Designing a nanobody against arsenate reductase

The target is an arsenate reductase from Flavobacteriaceae, or possibly one domain of it. The site of interest brings together a helix, strands and neighbouring loops.

Target sequence: MKKTYHLSSCDTCKRILNSWPLSEDHILQDIKKEPLTPDQLEELFEMSGSYKALINGRARLFKEKGLTAKTIDEDQAKALLLEHYTFLKRPVTILGNQLFIGNGKKEVAAVAEALAQ

Starting nanobody: QVQLQESGGGLVQAGDSLRLSCTTSGSDFSRLFLGWFRQAPGEEREFGASILTSGRTDYADSVKGRFTISRDNAKNTVYLQMNSLKAEDTAVYYCAARFRGGVNWNSPDVYWGQGTQVTVSS

All structures and outcomes here are computed, and none has been tested in an experiment. Residues are numbered sequentially along each chain, without an antibody numbering scheme. Mutations are always in the binder, and each variant is compared with the baseline, the best design so far. The starting design has no reliable pose on the target.

Does S54→P/N106→G leave the binder's predicted affinity intact? No, it drops. These positions lie in the binding loops CDR2 and CDR3, respectively. Neither the start nor the variant docks convincingly, so contacts cannot explain the decline.

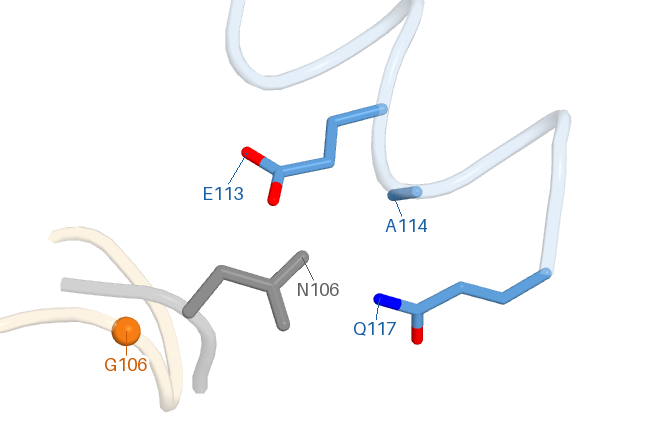
N106→G near target E113, A114 and Q117, with the old side chain in gray, the new in orange and target residues in blue. Each close-up shows one of several predicted models, with close polar atoms joined by dashes; some don't hold up in repeat predictions, and the text doesn't count them.

Would T57→D/V103→S be a step backward? No, it is a predicted step forward and becomes the baseline. A pose emerges in which D57 in CDR2 grazes target N97, while S103 in CDR3 makes no lasting contact. Both positions become more polar, but such sparse contacts leave the gain unexplained.

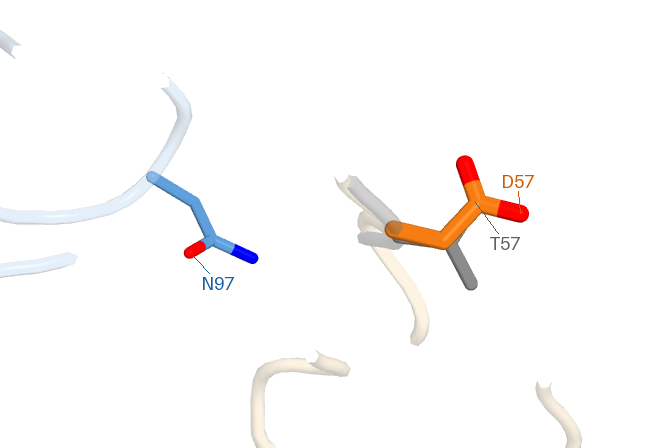
T57→D beside target N97.

Is binding gained or reduced with S54→T/N106→G? Gained, by a large predicted margin, and both mutations carry forward. T54 packs against target E46 and hydrogen-bonds to it, as serine did. Position 106 gives up its contact with target E113.

Elsewhere in CDR3, R98 gains a hydrogen bond to the backbone of target N97. Binder N104 now rests against target Q98 and bonds to the L99 backbone, while binder W105 loses its backbone bond to Q98. Glycine's flexibility may let the loop resettle, though neither mutation is tested alone.

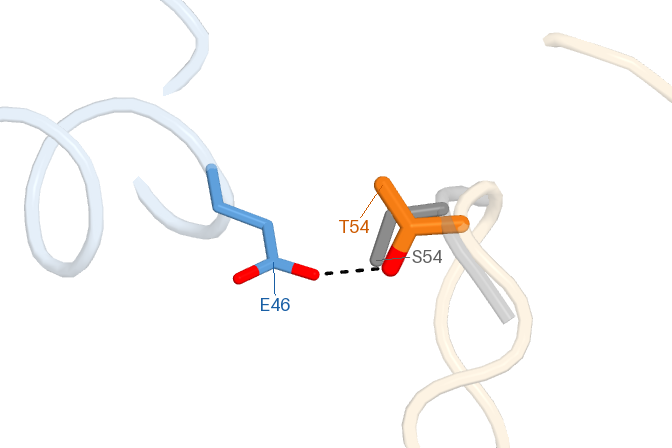
S54→T beside target E46.

Is R56→Y/N104→G a favourable change? No, it is predicted to be very unfavourable, and no reliable pose remains. In the baseline, R56 in CDR2 forms salt bridges with target E43 and E46 and hydrogen bonds with G96 and N97. Tyrosine lacks the positive charge that suits those glutamates. Glycine, meanwhile, removes the N104 side chain that lies against target Q98 and F100.

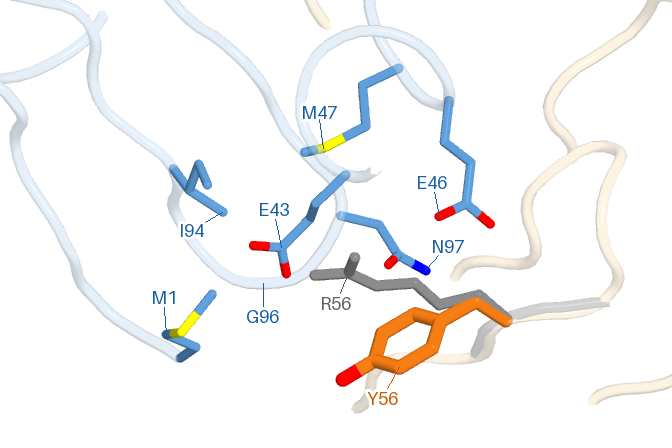
R56→Y laid onto the earlier pose, near target E43, E46, G96 and N97.

Will the target be bound less tightly after G101→N/N104→T? Yes, far less tightly in the prediction, with no dependable pose. G101 in CDR3 makes a backbone-to-backbone hydrogen bond with target M47, a close approach that may leave little room for a side chain. Threonine at 104 is polar but may lack asparagine's reach toward target L99.

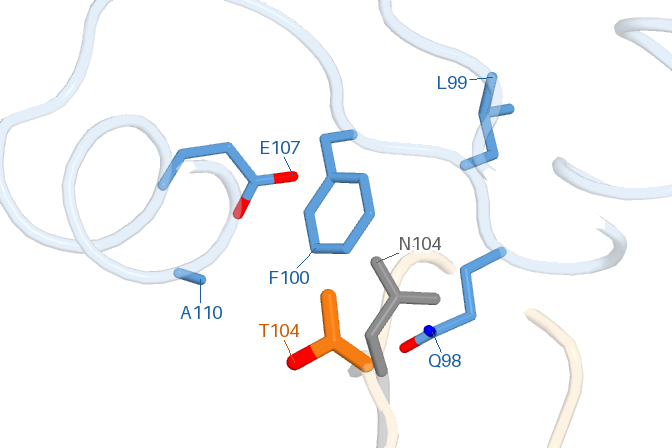
N104→T laid onto the earlier pose, near target Q98, L99 and F100.

Does predicted affinity survive T54→P/R56→Y? No, it falls sharply, and the binder no longer docks convincingly. Proline cannot donate a hydrogen bond to target E46 as T54 does, and tyrosine again removes the R56 salt bridges. CDR2 thus loses polar partners for the target's acidic patch at both positions.

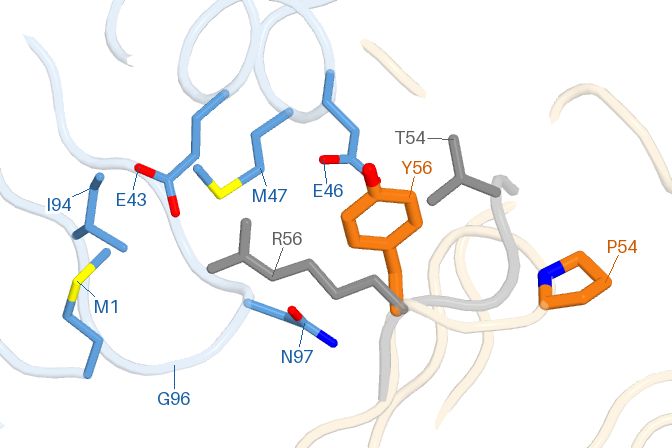
T54→P/R56→Y laid onto the earlier pose, near target E43, E46 and N97.

Would T54→I/W105→E set the binder back? Yes, modelled binding worsens greatly, and the pose becomes uncertain. Isoleucine is branched like threonine but has no hydroxyl to offer target E46. In CDR3, glutamate replaces the broad ring that rests on target Q98 with a flexible, charged group. Either change could be responsible.

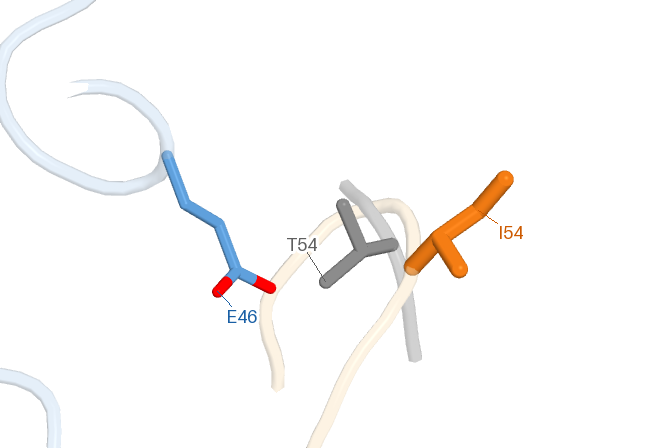
T54→I beside target E46.

Does binding rise or fall with T54→D/D58→Y? It is predicted to fall steeply, leaving no trustworthy pose. Aspartate puts a negative charge where T54 bonds to target E46, which probably causes repulsion. D58 in CDR2 fits against target G96 and N97, where tyrosine may be too bulky.

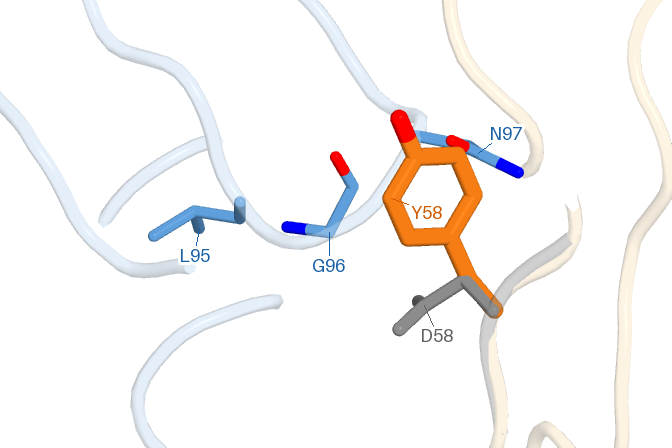
D58→Y laid onto the earlier pose, near target L95, G96 and N97.

Could T54→N/D57→E be favourable for binding? Yes, the prediction improves, and this variant becomes the baseline. N54 keeps the packing and hydrogen bond with target E46, consistent with a neutral donor suiting this spot. E57 only brushes target N97, as aspartate did. Binder S50 gains a backbone hydrogen bond to N97, while binder L52 loses contact with E46. The mutated residues' own contacts do not explain the gain.

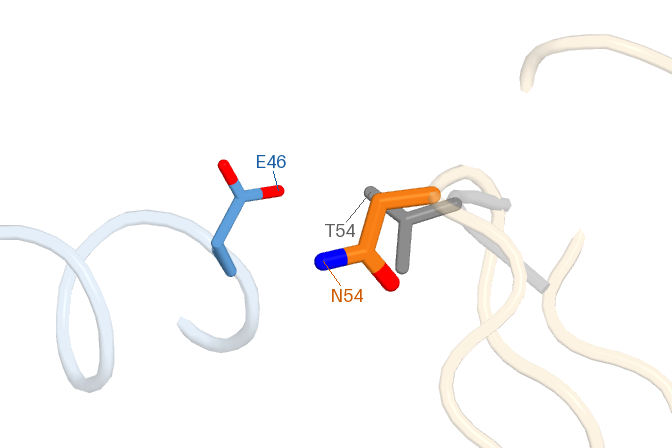
T54→N beside target E46.

Will the grip be looser after N104→I/W105→H? Yes, it is expected to be much looser. I104 makes no steady contact, whereas asparagine touches target Q98 and F100 and bonds to the L99 backbone. H105 still lies against Q98, but loses the backbone hydrogen bond that W105 has in this baseline. Binder S50 and R98 also lose bonds to target N97, and binder G101 its bond to M47, suggesting that the disturbance spreads.

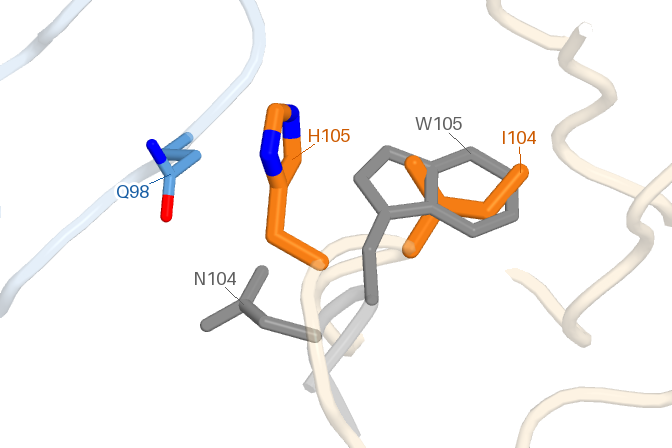
N104→I/W105→H near target Q98, with the old binder laid onto the new pose.

Does F33→I/W105→F preserve affinity? No, computed affinity drops a long way. F33 in CDR1 covers target M47, a good pairing of aromatic ring and methionine, but I33 has no steady contact. F105 likewise fails to hold target Q98.

The interface rearranges, with binder L52 reaching target M47 and binder G101 bonding to the S48 backbone. Binder R100 trades backbone bonds with target F45 and E46 for a salt bridge to E46, and binder N54 loses its bond to E46. The new contacts apparently do not make up for the old.

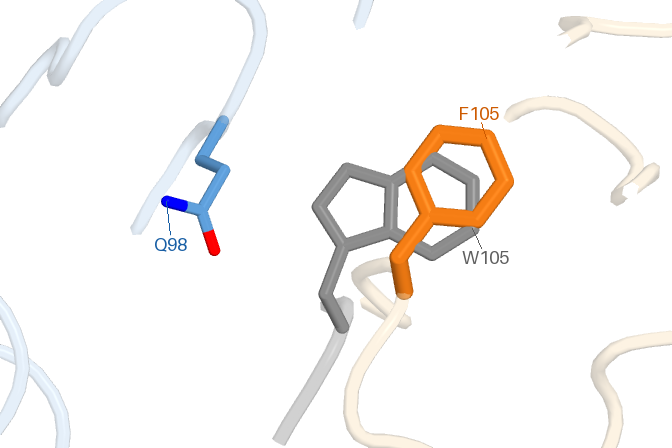
W105→F beside target Q98.

Would R100→V/G101→L be a step backward? Yes, a large one in the prediction, with no credible pose left. R100 in CDR3 packs against target E46 and G49 and hydrogen-bonds to the backbone of F45 and E46. Valine's short, nonpolar side chain cannot supply such bonds, and leucine may crowd the approach of position 101 to target M47.

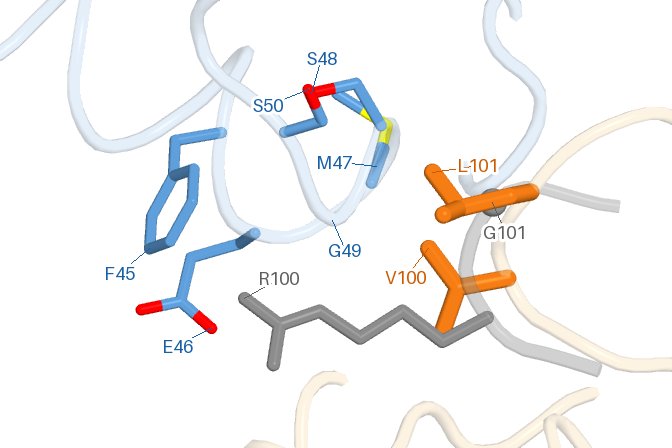
R100→V/G101→L laid onto the earlier pose, near target F45, E46, M47 and G49.

Is binding gained or reduced with R56→S/N104→I? Predicted binding is greatly reduced, and docking becomes unreliable. In this baseline, R56 forms a salt bridge with target E43 and bonds to G96 and N97. Serine is uncharged and probably too short to span them, while isoleucine removes the amide at 104 that faces the target strand.

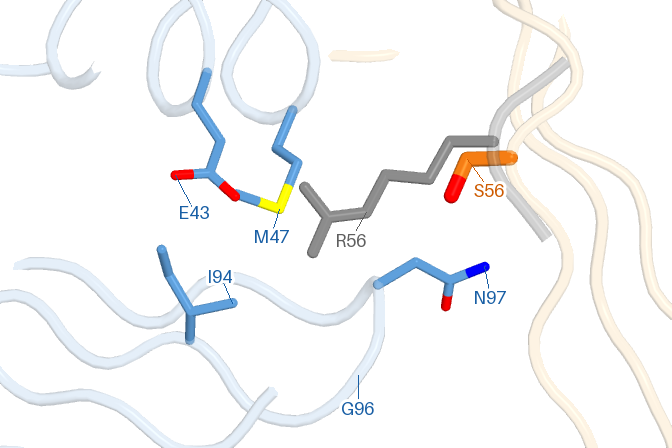
R56→S near target E43, G96 and N97.

Is R56→D/G101→S a helpful change? No, it is modelled as very harmful, and no settled pose appears. Aspartate reverses the charge facing target E43, likely turning attraction into repulsion. Serine adds only a small side chain near target M47, but its effect cannot be separated from that reversal.

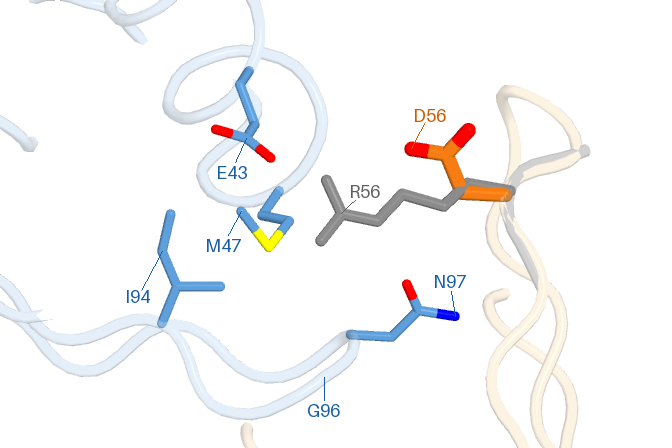
R56→D laid onto the earlier pose, near target E43, G96 and N97.

Will the target be held less tightly after E57→D/G101→D? Yes, much less tightly, according to the prediction. Position 57 still just grazes target N97, while D101 loses the backbone bond to target M47 and only skims S48. Binder R56 gains a salt bridge to target E46 but loses a bond to N97. Binder R98 also loses its bond to N97, and binder N104 its packing on target Q98. Earlier baselines carry D57, so the change at 101 is the likelier cause.

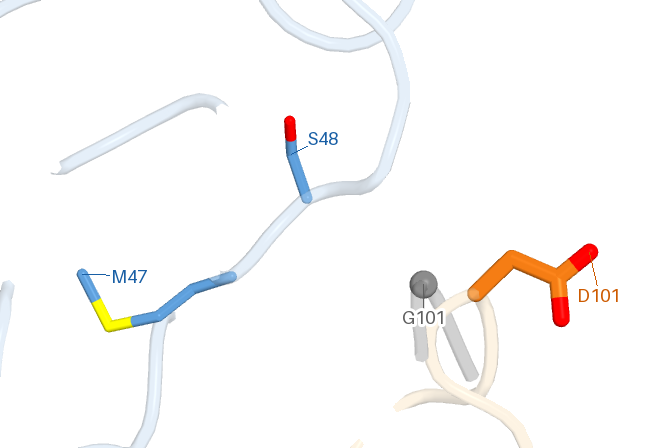
G101→D beside target M47 and S48.

Does F33→L/G101→A leave affinity intact? No, predicted affinity falls heavily, and the pose is no longer reliable. Both original residues meet target M47. Leucine stays hydrophobic but lacks the flat ring, and even alanine's methyl group may hinder the backbone approach that glycine allows.

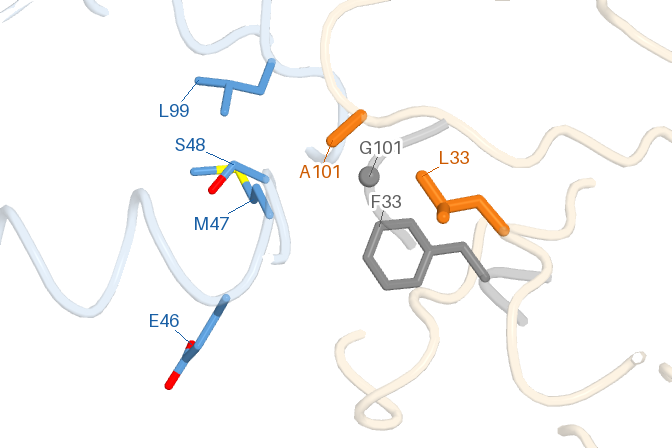
F33→L/G101→A near target E46, M47, S48 and L99.

The best design overall is the baseline reached with T54→N/D57→E. Relative to the start it carries S54→N/T57→E/V103→S/N106→G, and it has a confidently modelled interface and far better predicted binding.

Final nanobody: QVQLQESGGGLVQAGDSLRLSCTTSGSDFSRLFLGWFRQAPGEEREFGASILTNGREDYADSVKGRFTISRDNAKNTVYLQMNSLKAEDTAVYYCAARFRGGSNWGSPDVYWGQGTQVTVSS

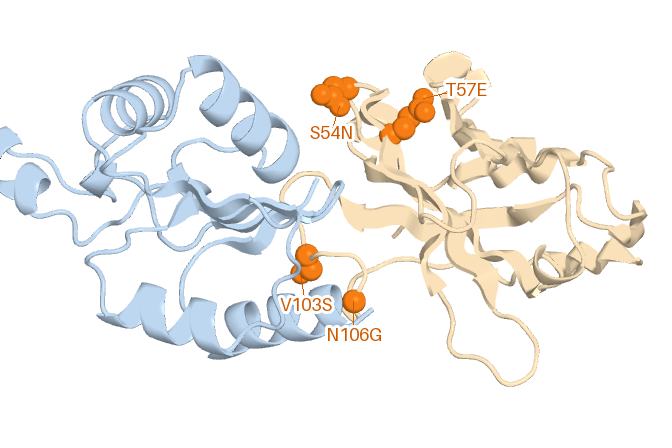
The final complex, with the target pale blue, the binder pale orange and side chains that differ from the start as orange spheres.

Because the mutations come in pairs, the preferences at individual positions are inferences. At the target's acidic helix, the predictions favour a long, positive side chain at binder 56 for E43, a small neutral hydrogen-bond donor at 54 for E46, and arginine at 100 for the backbone of F45 and E46. At target M47 they favour an aromatic ring at binder 33 and glycine at 101.

Target N97 is a hub, met by binder S50, L52, R56, a compact D58 and R98. Along target Q98, L99 and F100, the predictions favour asparagine at binder 104 and tryptophan at 105. They argue against negative charge at 54 or 56, nonpolar replacements at 54, 100 or 104, smaller side chains at 33 or 105, a bulky ring at 58, and any side chain at 101.